# A nanobody against acyl carrier protein

The target is acyl carrier protein from Betaproteobacteria.

Target sequence: MDILTVIRDFLHDRLEIDPATIQPETTLAELQIDSLMLVELIFECEDKFHVTFERDTPAPKNIGELVVIVEEFIAESKKTEQT

Starting nanobody, numbered sequentially along the chain: QVQLVESGGGLVQAGGSLRLSCAASGSSSIPEVMGWYRQAPGKQRDFLAVINSGGRTDYADSVKGRFTISRDNAKNTAYLQMNSLKVEDTAVYYCAAIDGYFSGKSYWGQGTQVTVSS

All structures and effects on binding here come from computation, and none has been measured by experiment.

## Round 1: V33Y, Y101L and S106V

In our computational screen, V33Y, Y101L and S106V together are predicted to weaken binding. In the parent, the nanobody's V33 rests on target L36 and V39, its Y101 covers target S35 and V39, and its S106 hydrogen-bonds to target E46 and the F53 backbone. Tyrosine may crowd position 33, and valine lacks serine's hydroxyl. The variant has no reliable pose to check either idea against, and the starting design remains the parent.

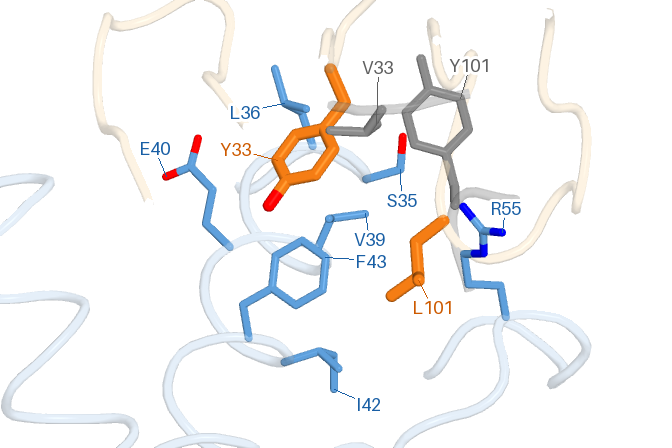
Y101L and V33Y near target S35, L36 and V39, with old side chains in gray, new ones in orange and target residues in blue. Here and below, any dashes link polar atoms that lie close in one sampled model; the text counts only contacts that most of the models share.

## Round 2: A96M

Here's my read on A96M: probably a loss in predicted affinity. The nanobody's A96, at the base of CDR3, sits against target F43, as do its Y37, I98 and W108. Methionine often suits an aromatic neighbor, but this model fails to dock convincingly. I infer that there is little room for more than a methyl group, and alanine stays.

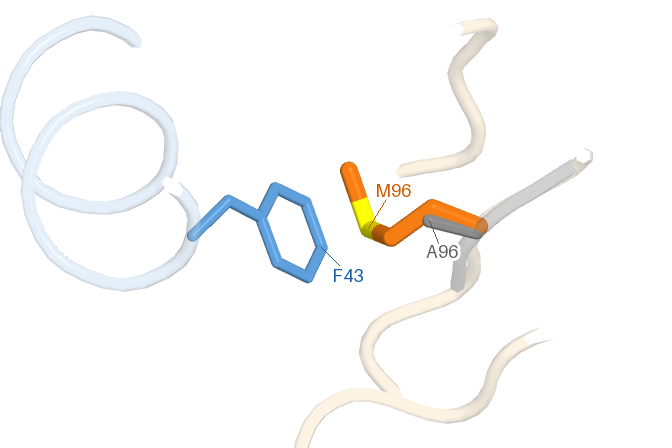
A96M beside target F43, with the variant laid onto the parent's pose.

## Round 3: V50L, S103N and G104T

For the V50L, S103N and G104T variant, modelled binding probably deteriorates. The parent's V50 lies against target L36 and E40, while its S103 and G104 hydrogen-bond to the backbone of target T57 and R55, respectively. Larger side chains could disturb either patch, but the variant's placement is too uncertain to tell. None is kept.

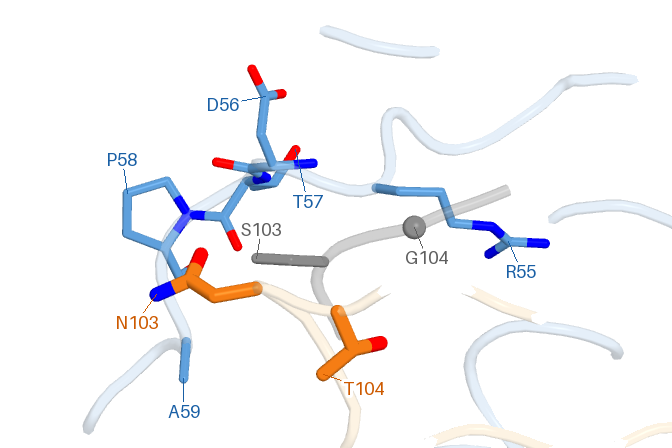
S103N and G104T along the target loop from R55 to A59.

## Round 4: Y59G and S106D

The screen predicts weaker binding with Y59G and S106D. The nanobody's Y59 only grazes target R14, though glycine could loosen the strand that carries it. Aspartate at 106 would put a negative charge where serine bonds to target E46. Repulsion is plausible, but there is no trustworthy pose and neither swap is isolated. The parent stands.

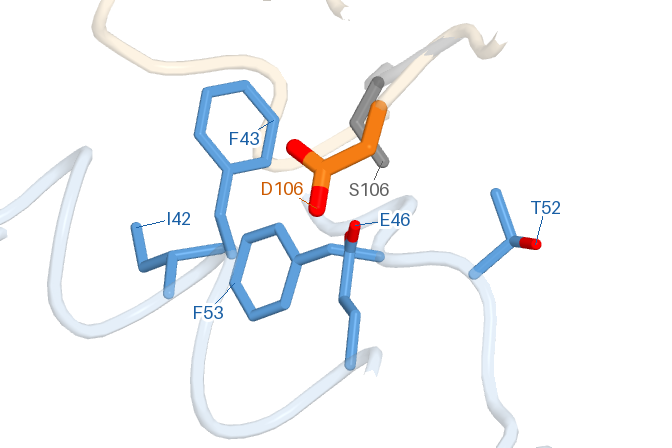
S106D near target E46 and F53, with the variant laid onto the parent's pose.

## Round 5: Y101E

My read on Y101E is probably no real difference in computed affinity. The nanobody's tyrosine lies over target S35 and V39, whereas the glutamate finds no lasting partner. Giving up that packing costs nothing evident, which suggests the ring contributes little. With no gain, the swap is set aside.

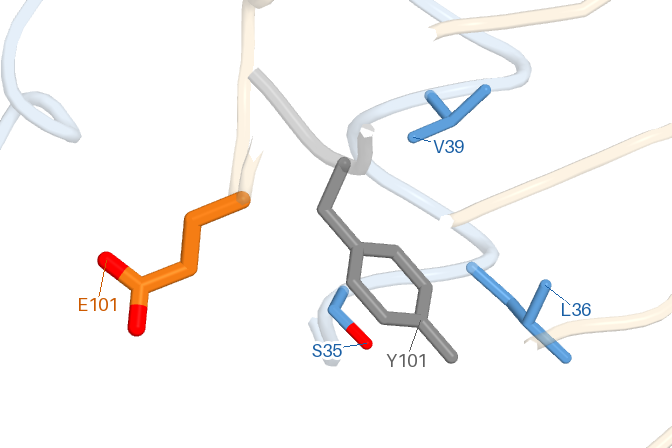
Y101E beside target S35, L36 and V39.

## Round 6: I98T and G104A

With I98T and G104A, predicted binding probably persists about unchanged. The nanobody's T98 retains isoleucine's contacts with target V39 and F43 and adds a hydrogen bond to target R55. Its A104 keeps the backbone bond to that same arginine, while its S106 loses a bond to the target F53 backbone. These changes may offset each other, and we keep the parent.

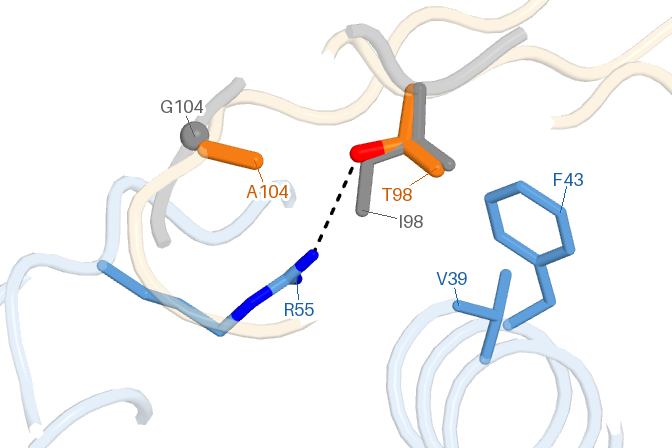
I98T and G104A with target V39, F43 and R55.

## Round 7: Y101V and S106M

In the computational screen, Y101V with S106M is predicted to weaken binding, and no dependable pose emerges. Valine shortens the side chain facing target S35 and V39, and methionine cannot replace serine's hydrogen bond to target E46. Because the nanobody tolerated losing Y101 in round 5, I suspect position 106, although the pair cannot prove it. Both swaps are dropped.

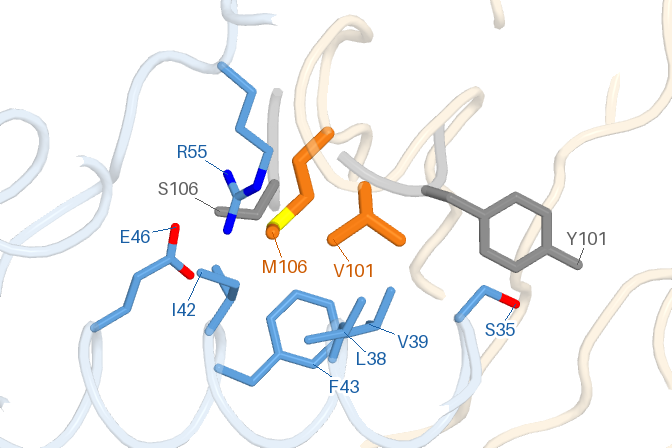
Y101V and S106M with target residues including S35, V39, F43 and E46.

## Round 8: I98R and Y101E

Here's how I read I98R with Y101E: probably a gain in predicted affinity. The nanobody's R98 preserves the packing on target V39 and F43, extends to I42 and hydrogen-bonds to the target F53 backbone. Arginine seems to fit because its long stem can lie on a greasy surface while its tip reaches a polar partner.

The nanobody's E101 now hydrogen-bonds to target S35 and packs against S35 and V39. Its K105 picks up target T52, and its S106 gives up a bond to the F53 backbone. Y101E alone made no clear difference, so the gain likely needs R98, perhaps in cooperation with the glutamate. This variant becomes the parent.

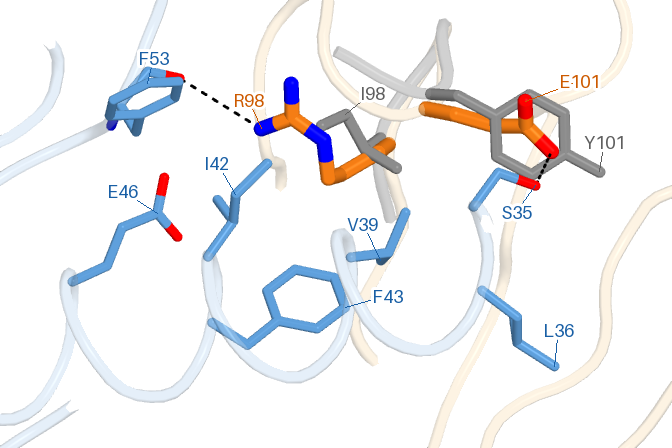
I98R and Y101E with target S35, V39, I42, F43 and F53.

## Round 9: A97V and S106R

For the A97V and S106R variant, computed binding probably deteriorates. The nanobody's R106 turns serine's hydrogen bond with target E46 into a salt bridge, and its E32 and E101 gain bonds to target S35 and D56. However, its V97 loses alanine's faint touch on target F43, its A96 and R98 both come off that ring, and its F47 leaves target R14. The salt bridge apparently cannot pay for the lost packing, so the parent stays.

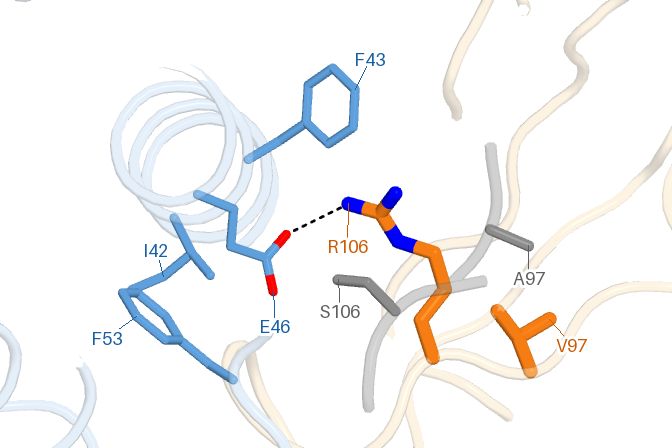
S106R and A97V near target I42, F43, E46 and F53.

## Round 10: D58P, E101F and S103D

Our screen predicts that D58P, E101F and S103D weaken binding. The parent's D58 forms a salt bridge with target R14, despite sitting close to the like-charged target E40, and proline would remove that bridge. The other swaps alter the side chains that hydrogen-bond to target S35 and the T57 backbone. Without a credible pose I cannot apportion the loss, and all are discarded.

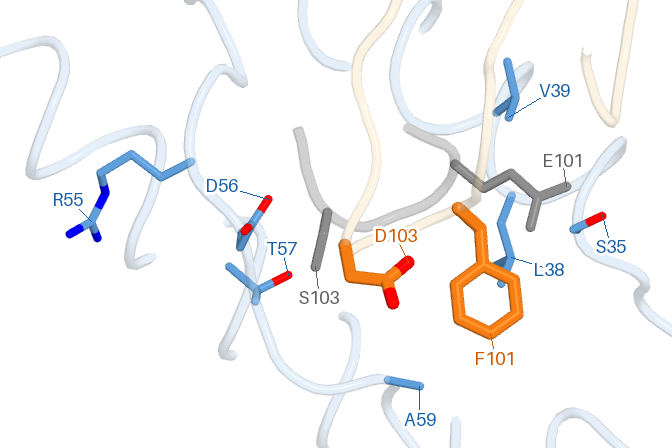
E101F and S103D near target S35, V39, D56 and T57.

## Round 11: R98K, G104S and S106D

My read on R98K, G104S and S106D is probably a large loss in modelled affinity. Lysine keeps the charge at nanobody position 98 but lacks arginine's broad hydrogen-bonding tip. Serine adds a side chain where the loop meets the target R55 backbone, and aspartate would again face target E46. The complex is too uncertain to separate these effects, so the parent is retained.

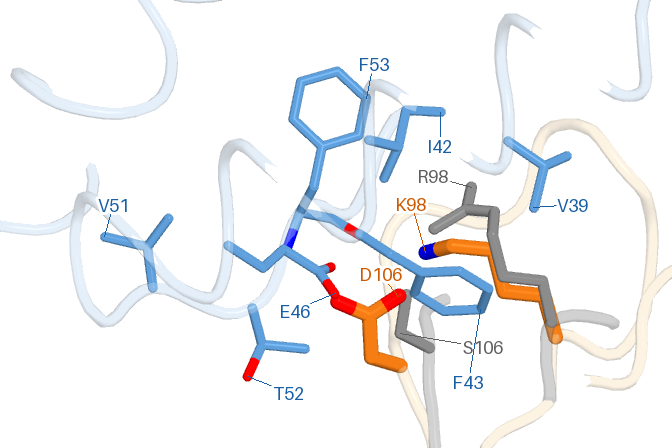
R98K and S106D near target F43, E46 and F53, with the variant laid onto the parent's pose.

## Round 12: S53T, F102T and K105R

With S53T, F102T and K105R, predicted binding probably improves. The parent's F102 reaches into a largely hydrophobic pocket that includes target I42, F53, P60, L66 and I69. Threonine gives up that reach and touches just target L38 and A59.

The surrounding loop resettles. The nanobody's S103 packs on target P58, its G104 trades backbone bonding with target R55 for T57, and its R105 lies on target E54 and R55, where lysine lay on T52 and E54. Its R98 loses the bond to the target F53 backbone, and its position 53 has no stable contact before or after. A better fit along the target's loop may outweigh the vacated pocket, though no single swap can be credited. All three carry forward in the new parent.

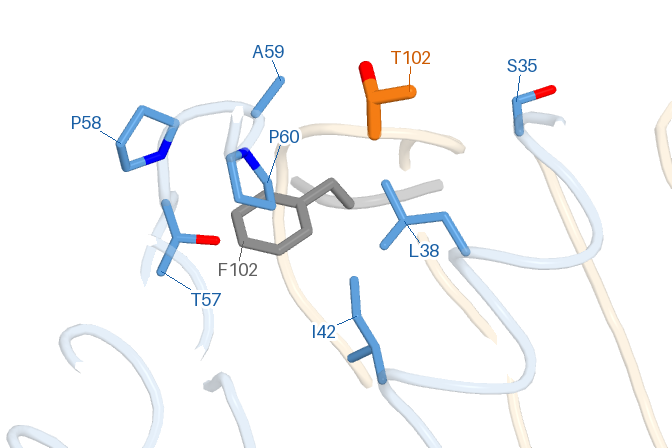
F102T with target L38, I42, A59 and P60.

## Round 13: S29F

In our screen, S29F is predicted to weaken binding. Neither serine nor phenylalanine at this CDR1 position holds a contact with the target, so the contacts do not explain the loss. We keep serine.

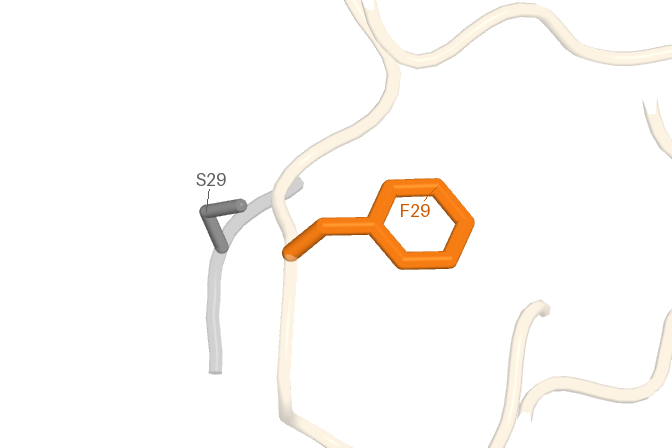
S29F, with the parent laid onto the new pose and no target residue close enough to draw.

## Round 14: R56N

Here's my read on R56N: probably no real change in predicted affinity. The nanobody's R56 forms a salt bridge with target D34 and leans on target L36, whereas asparagine merely brushes L36. The bridge therefore looks dispensable, perhaps because water competes for it. Nothing is gained, so arginine stays.

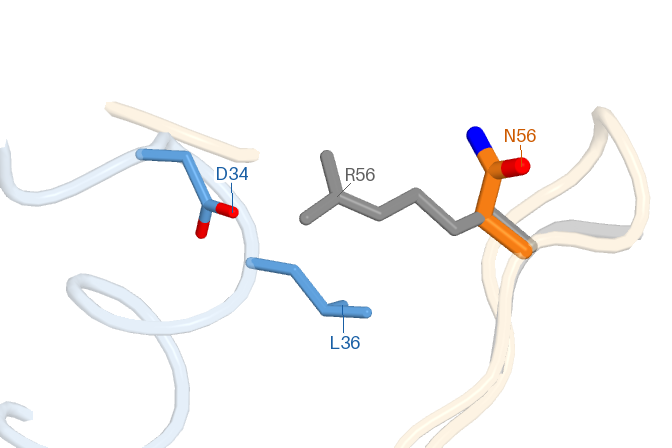
R56N beside target D34 and L36.

## Round 15: T57I and A96F

For the T57I and A96F variant, modelled binding probably deteriorates sharply. The nanobody's I57 loses threonine's light touch on target L36. Its F96 reaches target V39 as well as F43, but the whole pose shifts: its R98 leaves target I42 and F43, and its V33 slips from target V39 toward S35. New contacts, including a salt bridge from its R45 to target E46, do not appear to compensate. Together with A96M, this suggests position 96 needs to be small. The parent is unchanged.

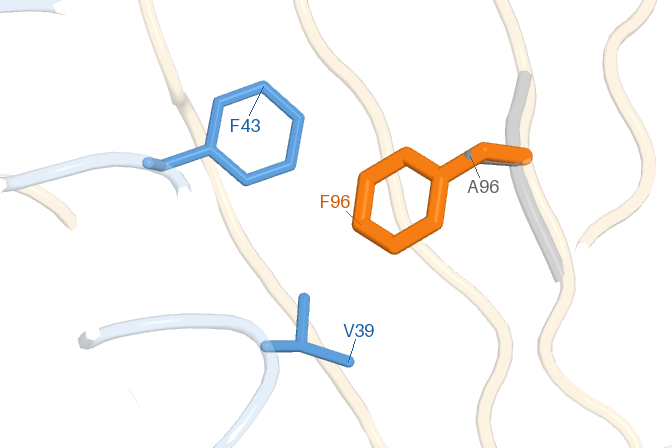
A96F against target V39 and F43, with the parent laid onto the new pose.

## Round 16: P31F

The screen predicts that P31F strengthens binding. Neither residue at this CDR1 position makes a sustained contact with the target, and the only change at the interface is that the nanobody's E101 stops packing on target V39. The contacts do not account for the gain, although replacing proline might let CDR1 settle differently. This variant becomes the parent.

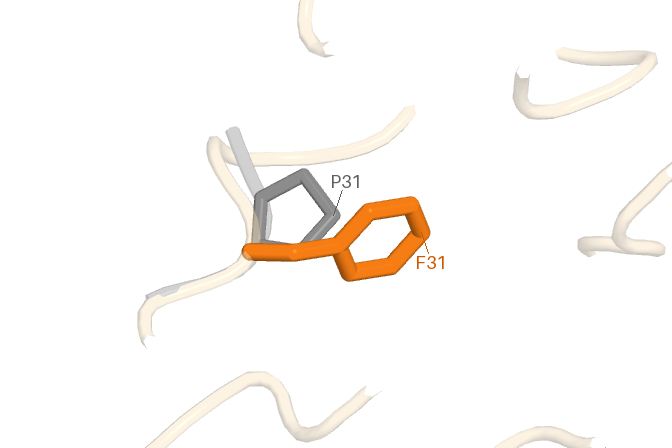
P31F, with no target residue close enough to draw.

## Round 17: V33F, T102M and Y107L

I read V33F, T102M and Y107L as probably a large loss in computed affinity. The nanobody's F33 adds target S35 to valine's contacts with L36 and V39. Its M102 reaches back into the pocket at target I42, P60 and I69, its R98 gains a salt bridge to target E46, and its L107 loses tyrosine's slight contact with target T52.

Meanwhile the nanobody's V50 comes off target F43, its E101 loses the hydrogen bond to target S35, and its S103 leaves target P58. My inference is that the added bulk disturbs a fit worth more than the new contacts. We stay with the parent.

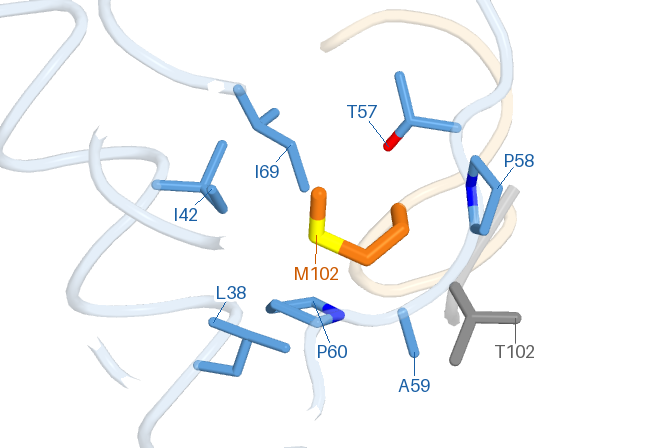
T102M among target L38, I42, P60 and I69, with the parent laid onto the new pose.

## Round 18: V50I, R56E and S106R

With V50I, R56E and S106R, predicted binding probably deteriorates a great deal. Isoleucine enlarges a nanobody residue already against target L36, E40 and F43. Glutamate would face target D34 with a like charge, a harsher change than the tolerated asparagine, and arginine replaces the small serine at target E46. No convincing pose forms, so the cause is unresolved and the parent holds.

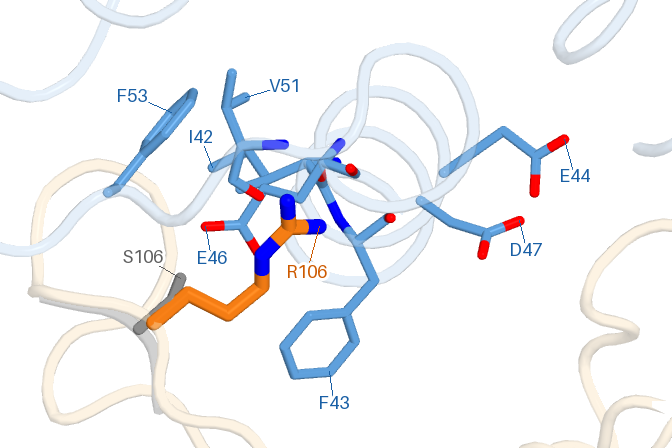
S106R near target F43, E46 and F53, with the variant laid onto the parent's pose.

## The best design

The round 16 variant is the best overall, carrying P31F, S53T, I98R, Y101E, F102T and K105R. It is predicted to bind far better than the starting design, and its interface is modelled with confidence.

Final sequence: QVQLVESGGGLVQAGGSLRLSCAASGSSSIFEVMGWYRQAPGKQRDFLAVINTGGRTDYADSVKGRFTISRDNAKNTAYLQMNSLKVEDTAVYYCAARDGETSGRSYWGQGTQVTVSS

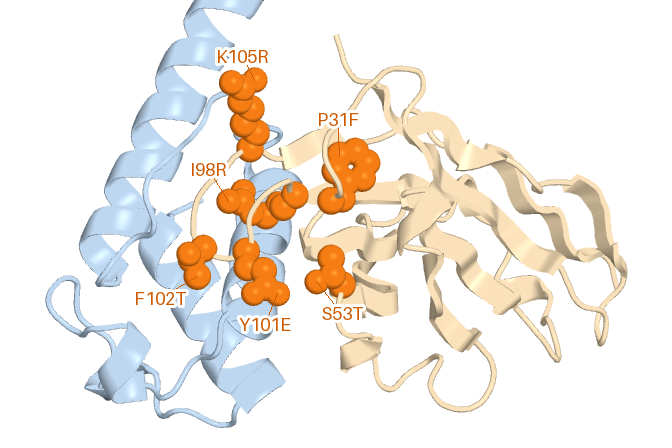
The whole final complex, with the target in pale blue, the nanobody in pale orange and the changed side chains as orange spheres.

## What this target wants

The predictions favor close packing on the target's helical face at L36, V39, I42 and F43. The nanobody supplies it with compact V33, V50 and A96, aromatic Y37 and W108, and the long stem of R98. Around that patch, they favor retaining complementary charges, with nanobody R45 at target D47 and nanobody D58 at target R14, though neither is tested alone. The bridge from nanobody R56 to target D34 seems optional.

Along CDR3, the models favor polar side chains and backbone pairing: E101 at target S35, T102 at target L38, S103 and G104 against target D56 to P58, and R105 along target E54 to D56. The nanobody's small S106 bonds to target E46 and the F53 backbone, and every variant replacing it fares worse, though always alongside other swaps.

The predictions argue against bulk at nanobody position 96 and, less directly, at 33, and against an acid facing target E46 or D34. Filling the pocket near target I69 appears unnecessary, and a new salt bridge does not rescue variants that lose packing on target F43. Away from the interface, they favor phenylalanine at nanobody position 31 but not at 29, for reasons the contacts leave open.